The target is a serine/threonine protein kinase from Clostridium.

Target sequence: MISISKKYLGIDIKRCKFLGKGREGRVYLTSEGYALKIFNNKSSCKSQYNILKKVEGSKYFPKAIEMSDKCMLREYIEGIALYDYVKKRGLSKDIGIKLIELLEEFRRLGFTRIDISSKNIYIESGGDIKVIDPRKSYSKKRDIPRMLLRELEALGVLDEFIKVTLEVRPNLVVKWINAINKLSRIACKNVRKSSA

Starting nanobody, numbered sequentially along the chain: EVQLVESGGGLVQPGGSLRLSCAASGSISNIWLMAWYRQAPGKGRELVAGIFSAGSTLYADSVKGRFTISRDNAKNTLYLQMNSLRPEDTAVYYCAFGRFIRGFNLEGPYWGQGTLVTVSS

The two are predicted to dock like this:
Amino acid sequence: MISISKKYLGIDIKRCKFLGKGREGRVYLTSEGYALKIFNNKSSCKSQYNILKKVEGSKYFPKAIEMSDKCMLREYIEGIALYDYVKKRGLSKDIGIKLIELLEEFRRLGFTRIDISSKNIYIESGGDIKVIDPRKSYSKKRDIPRMLLRELEALGVLDEFIKVTLEVRPNLVVKWINAINKLSRIACKNVRKSSA
Amino acid sequence: EVQLVESGGGLVQPGGSLRLSCAASGSISNIWLMAWYRQAPGKGRELVAGIFSAGSTLYADSVKGRFTISRDNAKNTLYLQMNSLRPEDTAVYYCAFGRFIRGFNLEGPYWGQGTLVTVSS
Repeated sequence: MISISKKYLGIDIKRCKFLGKGREGRVYLTSEGYALKIFNNKSSCKSQYNILKKVEGSKYFPKAIEMSDKCMLREYIEGIALYDYVKKRGLSKDIGIKLIELLEEFRRLGFTRIDISSKNIYIESGGDIKVIDPRKSYSKKRDIPRMLLRELEALGVLDEFIKVTLEVRPNLVVKWINAINKLSRIACKNVRKSSA
Repeated sequence: EVQLVESGGGLVQPGGSLRLSCAASGSISNIWLMAWYRQAPGKGRELVAGIFSAGSTLYADSVKGRFTISRDNAKNTLYLQMNSLRPEDTAVYYCAFGRFIRGFNLEGPYWGQGTLVTVSS
């Protein structure tokens, strides 16, 4: 078995700390303190790079530094995924407000996809939140954060999030309920047709 | 299956009050949202007020401060206290109960047959 040294954007991954592997590729921490992401394919790399460049300046996203082929260099985000944080500690009012502000930022940035997994929201040591691995932000239409809401329900904190949202932005809850009722109306029609 | 029966509608003068009731029976465990909707002639059905299983409430802007939603869990009954009624509140009022089912597939909402509220001077 012969192992060869590989370089990506002029960076030797043997000199980097492996951070993890996911659906889109793998991520390393460089000696200079950046995240080097090596994607499975060129289109995924270009798509994510373009999103990060378009949102550059937002405090909720890491800055993309450069890309080449299937590789992207970006700011490193140190923290814990919201999913893991909430699983262990629950949902505080402060974190709930920051999630609402993030969803509002998605709209300000012109996202057509107002949704994100709690596994792609990181809480930094100072309490600020960051998005990693944005996908299809401008190419998929999603009017409400269905995935986030579902995940918060599965974690047992949806009622806490609804309460915070009702205090801060009650019209969002009305929008979410209206969208849920549309989906339920379709399911209810199907149940009536089936029997009884 | 959930069965909902509304009552308490009627004819009232502007500025008057009515209290709507919604009696629920059947398989009512795990209801996440209990709500009142209304439908004026020629218009779509709109959310008026809701109460979540955890107790949080919400109201349409047009009824805030005038309507109060409440529930009696022992009687499985949802209420809507309507004060300072206006002609534009004239509608058929419907009770709706919904379960939140994992996968974001809400079973229901289950609907009652409605109760007519007419506000006329």

Nothing here has been measured: the structures and all effects on binding are a model's predictions.

## Design 1: CDR2 and position 108

Binder F52 rests on target I162, L166, V173 and I177, and A54 on D159. Binder S56 grazes target K163 and L166, and G108 grazes S184. What do F52→M, A54→V, S56→A and G108→F do?

Prediction: The design ranks far lower, with no reliable binding pose, and the parent sequence stands. Losing an aromatic ring from a hydrophobic patch may contribute.

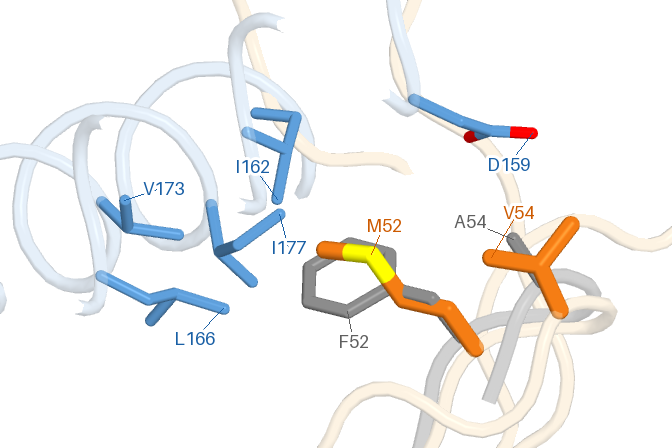
F52→M and A54→V overlaid on the parent pose near target D159, I162 and I177, with old side chains gray, new ones orange and target residues blue. Throughout, dashed lines are the polar contacts of just the one model drawn; the description keeps to bonds found in a majority of the models.

## Design 2: Two aspartates

Binder L58 lies against target L166, while N105 has no lasting partner. How do S56→D, L58→V, N105→D and G108→F fare?

Prediction: They are beneficial, and this becomes the parent sequence. In a shifted pose, binder D56 forms a salt bridge with target K163, and D105 with R146 and R185. Binder V58 contacts target L166 and V173, and F108 meets N181. Complementary charges probably help, though the edits cannot be credited separately.

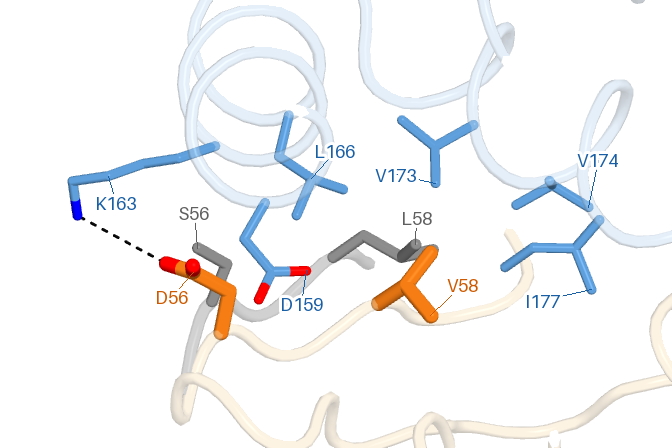
L58→V and S56→D beside target K163, L166 and V173.

## Design 3: Edits in every CDR

Binder L33 touches target I177, as does F52. Binder D105 holds its salt bridges, and L106 lies on target I180, with backbone hydrogen bonds to I180 and K182. What follows from L33→E, F52→L, D105→N and L106→F?

Prediction: The design ranks far worse and is dropped. Binder E33, N105 and F106 find no stable partners, and L52 only skims the hydrophobic patch. A carboxylate probably suits target I177 poorly, and asparagine cannot form a salt bridge.

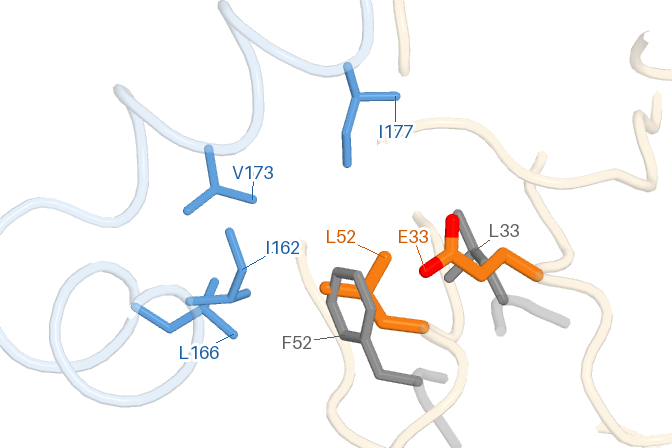
F52→L and L33→E near target I162, L166, V173 and I177.

## Design 4: The CDR3 phenylalanines

Binder F100 and F104 both contact target E153, L158 and I180, with F104 also reaching L149 and R150. Binder L33 sits on target I177, and D56 pairs with K163. What about L33→W, D56→Q, F100→W and F104→D?

Prediction: Binding is greatly impaired, no dependable pose emerges, and the edits are discarded. Aspartate at 104 would put a charge among hydrophobic side chains, a plausible cost on top of neutralizing position 56.

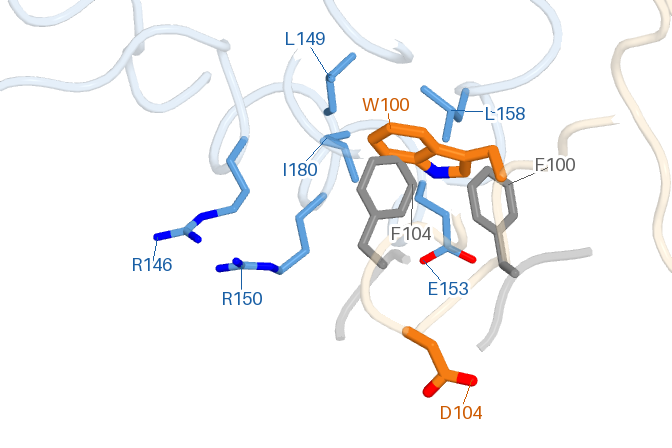
F104→D and F100→W with target L149, R150, E153, L158 and I180.

## Design 5: CDR1 with CDR3

Binder W32 leans on target L158 and hydrogen-bonds to D159. Binder F100 and L106 share target I180, while E107 has no regular contact. How do W32→Y, F100→R, L106→I and E107→D compare?

Prediction: The effect is about neutral, so the parent sequence is kept. Binder R100 gains a salt bridge with target D159, and the G103 backbone bonds to E153. Binder Y32 and I106 touch the target only lightly, and D107 stays free. Gains and losses may cancel.

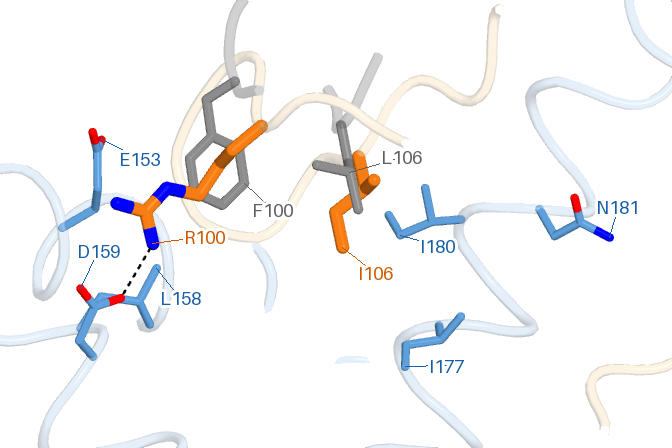
F100→R and L106→I around target L158, D159 and I180.

## Design 6: Acids in CDR3

Binder W32 and A54 both meet target D159, I101 brushes K182, and D105 pairs with R146 and R185. Where do W32→V, A54→H, I101→D and D105→E lead?

Prediction: They are strongly deleterious and are not kept. No trustworthy pose results, leaving the cause unclear, although valine at 32 cannot supply tryptophan's side-chain hydrogen bond.

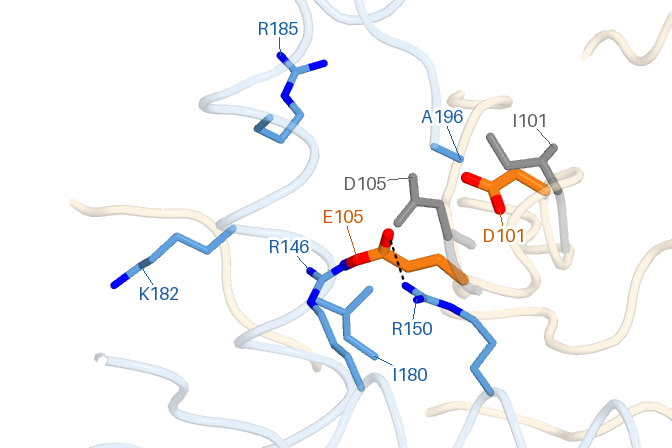
D105→E and I101→D near target R146, K182 and R185.

## Design 7: Along CDR3

Binder I101 and G103 sit at the fringe, by target K182 and R146 respectively. Binder D105 pairs with the target arginines, and L106 covers I180. What happens with I101→H, G103→K, D105→Y and L106→V?

Prediction: The design ranks lower, leaving the parent sequence in place. Binder V106 still contacts target I180, but H101, K103 and Y105 hold nothing steadily. Removing an acid and adding a lysine likely suits this basic area poorly.

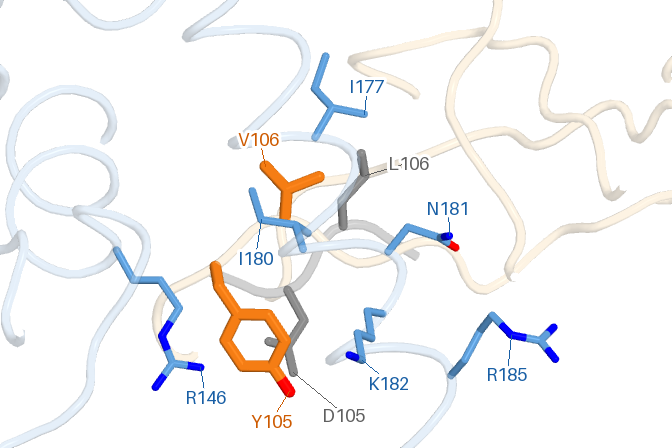
D105→Y and L106→V beside target R146, I180 and R185.

## Design 8: The aromatic contacts

Binder W32 bonds to target D159, F52 and F104 lie on largely hydrophobic patches, and D105 engages R146 and R185. What comes of the conservative-looking W32→F, F52→Y, F104→H and D105→E?

Prediction: The design ranks much worse, lacks a credible pose and is set aside. Tyrosine and histidine keep a ring but add polar atoms, which these patches may not tolerate.

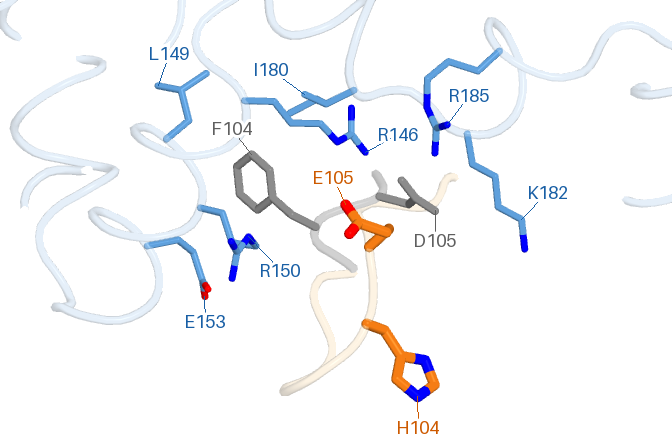
F104→H and D105→E overlaid on the parent pose near target R146, L149 and I180.

## Design 9: Tryptophans at 56 and 106

Binder F52 and D56 share target L166, while F104 and L106 share I180. How does the interface take F52→M, D56→W, F104→D and L106→W?

Prediction: The edits severely impair binding and are dropped, with no convincing pose. They remove two well-packed rings and the acid facing target K163, any of which could matter.

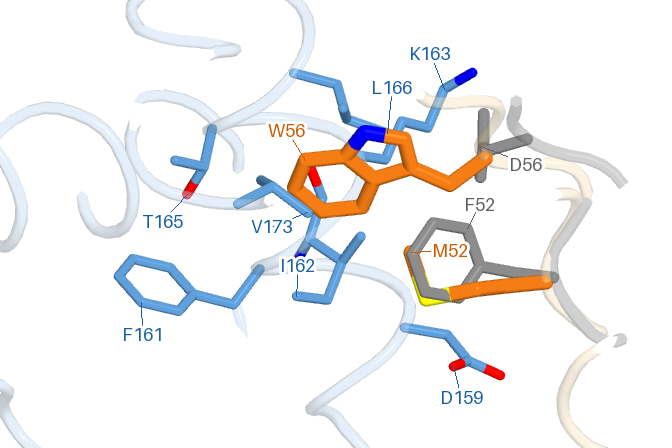
D56→W and F52→M overlaid on the parent pose by target I162, K163 and L166.

## Design 10: Polar residues and a glycine

Binder D56 and D105 carry the salt bridges, F100 lies on target E153, L158 and I180, and F108 touches N181. What do D56→N, F100→Y, D105→G and F108→S bring?

Prediction: The design ranks far below the parent sequence, which stays. Binder N56 still contacts target K163 and L166 but forms no salt bridge, suggesting that shape alone is not enough. Binder G105 and S108 disengage, and Y100 merely brushes target E153.

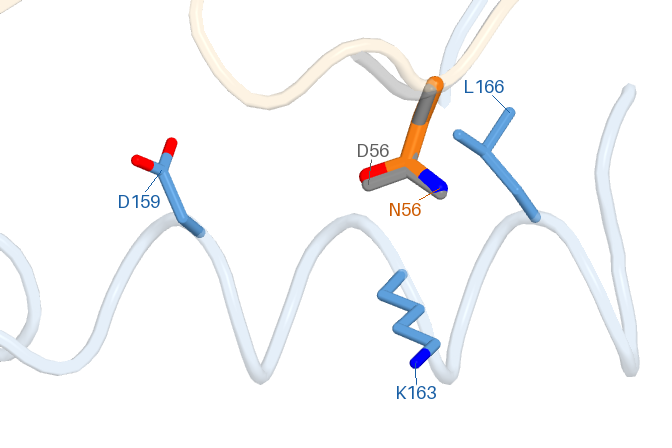
D56→N beside target D159, K163 and L166.

## Design 11: Leucines and glutamates

Binder A54 touches target D159, and V58 touches L166 and V173. Binder F104 spans target L149 to I180, while D105 pairs with R146 and R185. How do A54→E, V58→L, F104→L and D105→E rank?

Prediction: Worse, so none is carried forward. Binder E54 sits close to target D159, where like charges probably repel. Binder L104 loses target L158, E105 trades the arginines for K182, and L58 moves toward V174.

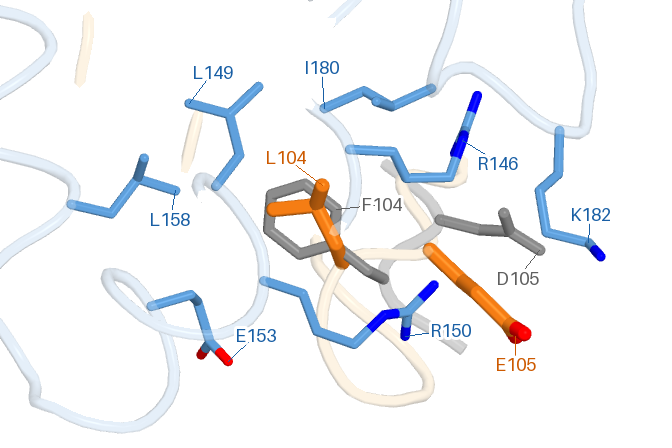
F104→L and D105→E among target R146, L149, L158, I180 and K182.

## Design 12: Positions 56, 57, 100 and 103

Binder D56 pairs with target K163, and F100 contacts E153, L158 and I180. Binder T57 and G103 graze target L166 and R146 respectively. What is the effect of D56→E, T57→F, F100→Y and G103→D?

Prediction: It is strongly deleterious, and the parent sequence remains. Binder E56 keeps the charge yet loses the salt bridge, so length may matter. Binder Y100 hydrogen-bonds to target E153 but leaves L158 and I180, while F57 and D103 make only glancing contact.

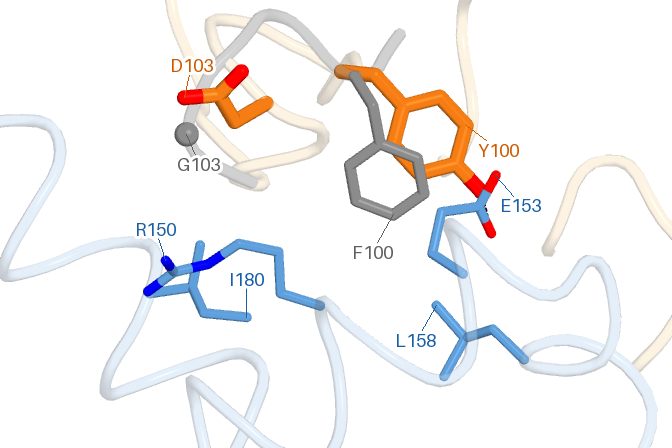
F100→Y and G103→D near target R150, E153, L158 and I180.

## Design 13: Positions 32, 100, 106 and 109

Binder W32 and F100 both touch target L158, L106 rests on I180, and P109 has no steady partner. What do W32→Y, F100→L, L106→I and P109→K do?

Prediction: They improve binding, giving a new parent sequence. Binder Y32, L100 and I106 make only light contact, and K109 makes no lasting one. The pose shifts, however: binder F104 now reaches target I162, W176 and I177, and the G103 backbone bonds to E153. Smaller neighbors may let F104 settle in. Design 5 shared W32→Y and L106→I and was neutral, so that pair is no guarantee of a gain.

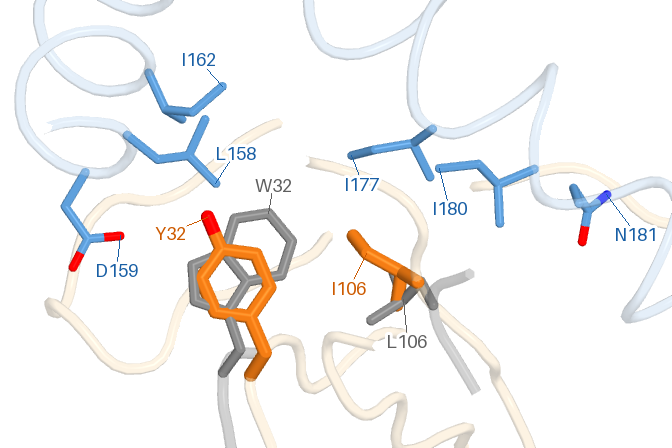
W32→Y and L106→I around target L158, D159, I162 and I180.

## Design 14: Positions 32, 54, 58 and 104

Binder Y32 and A54 graze target D159, V58 rests on L166, and F104 nestles among L149, L158, I162, W176, I177 and I180. How do Y32→L, A54→K, V58→F and F104→M fare?

Prediction: The design ranks far lower, has no reliable pose and is discarded. Flexible methionine may fill the pocket less well than a flat ring, though the other edits could also be responsible.

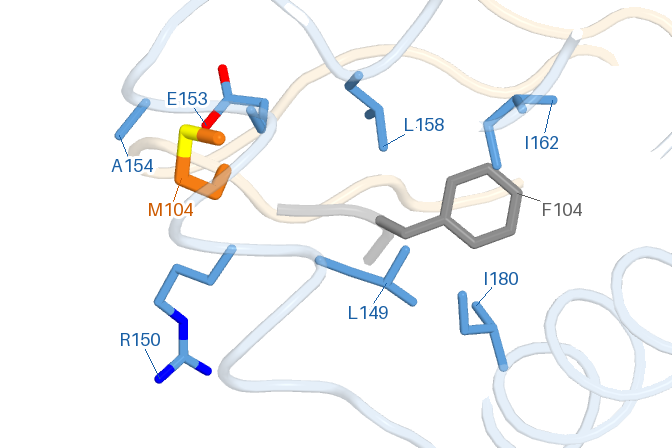
F104→M overlaid on the parent pose among target L149, L158, I162 and I180.

## Design 15: Tryptophans at 33 and 105

Binder Y32 brushes target D159, L33 touches I177, F104 fills its pocket, and D105 pairs with R146. What results from Y32→K, L33→W, F104→I and D105→W?

Prediction: Binding is greatly impaired, and the parent sequence holds. Binder K32 gains a salt bridge with target D159, W33 stays on I177, and W105 meets I180. But binder I104 only skims target I180, and the salt bridges to R146 and K163 vanish, losses that likely outweigh the gains.

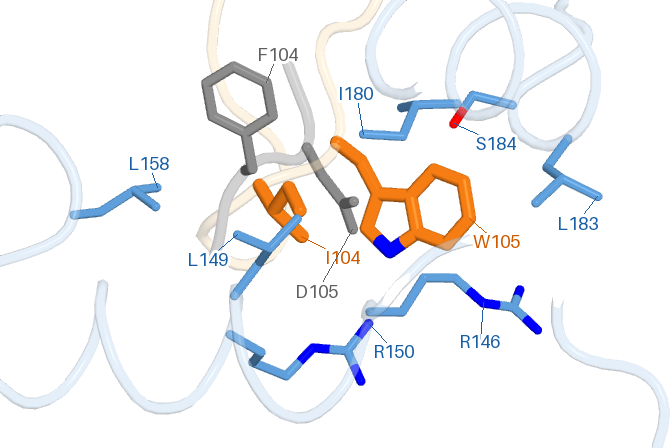
F104→I and D105→W near target R146, L149, L158 and I180.

## What the target wants

The best sequence is design 13, which combines its own edits with those of design 2 and ranks far above the start: EVQLVESGGGLVQPGGSLRLSCAASGSISNIYLMAWYRQAPGKGRELVAGIFSAGDTVYADSVKGRFTISRDNAKNTLYLQMNSLRPEDTAVYYCAFGRLIRGFDIEFKYWGQGTLVTVSS

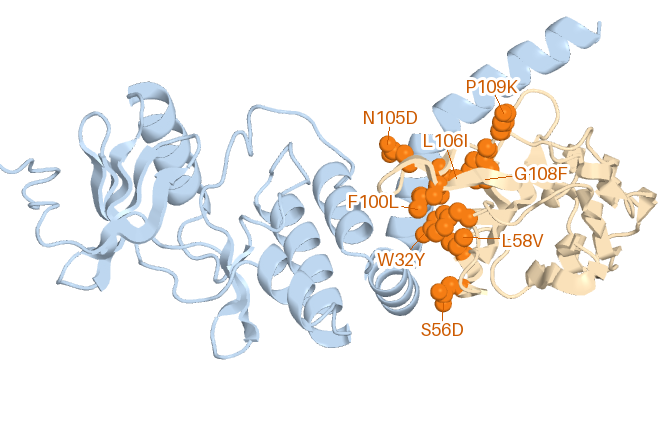
The final complex, with the target pale blue, the binder pale orange and side chains that differ from the start as orange spheres.

The predictions favor a hydrophobic center flanked by acids. Binder F104 occupies the pocket around target L149, L158, W176 and I180, while F52 covers I162, L166 and V173. Aliphatic binder residues complete the center, with L33 and framework L47 on target I177, and V58 on L166. At the edges, binder D56 pairs with target K163 and D105 with R146, and even glutamate fails to reproduce those pairings in the poses obtained.

Every design that replaced binder L33, F52, A54, F104 or either aspartate ranks lower, although edits always came in groups and no single one is isolated. The predictions favor keeping those residues, and avoiding charges on the hydrophobic patches or an acid facing target D159. Binder positions 32, 100 and 106 can take smaller side chains, which may leave F104 room to seat itself.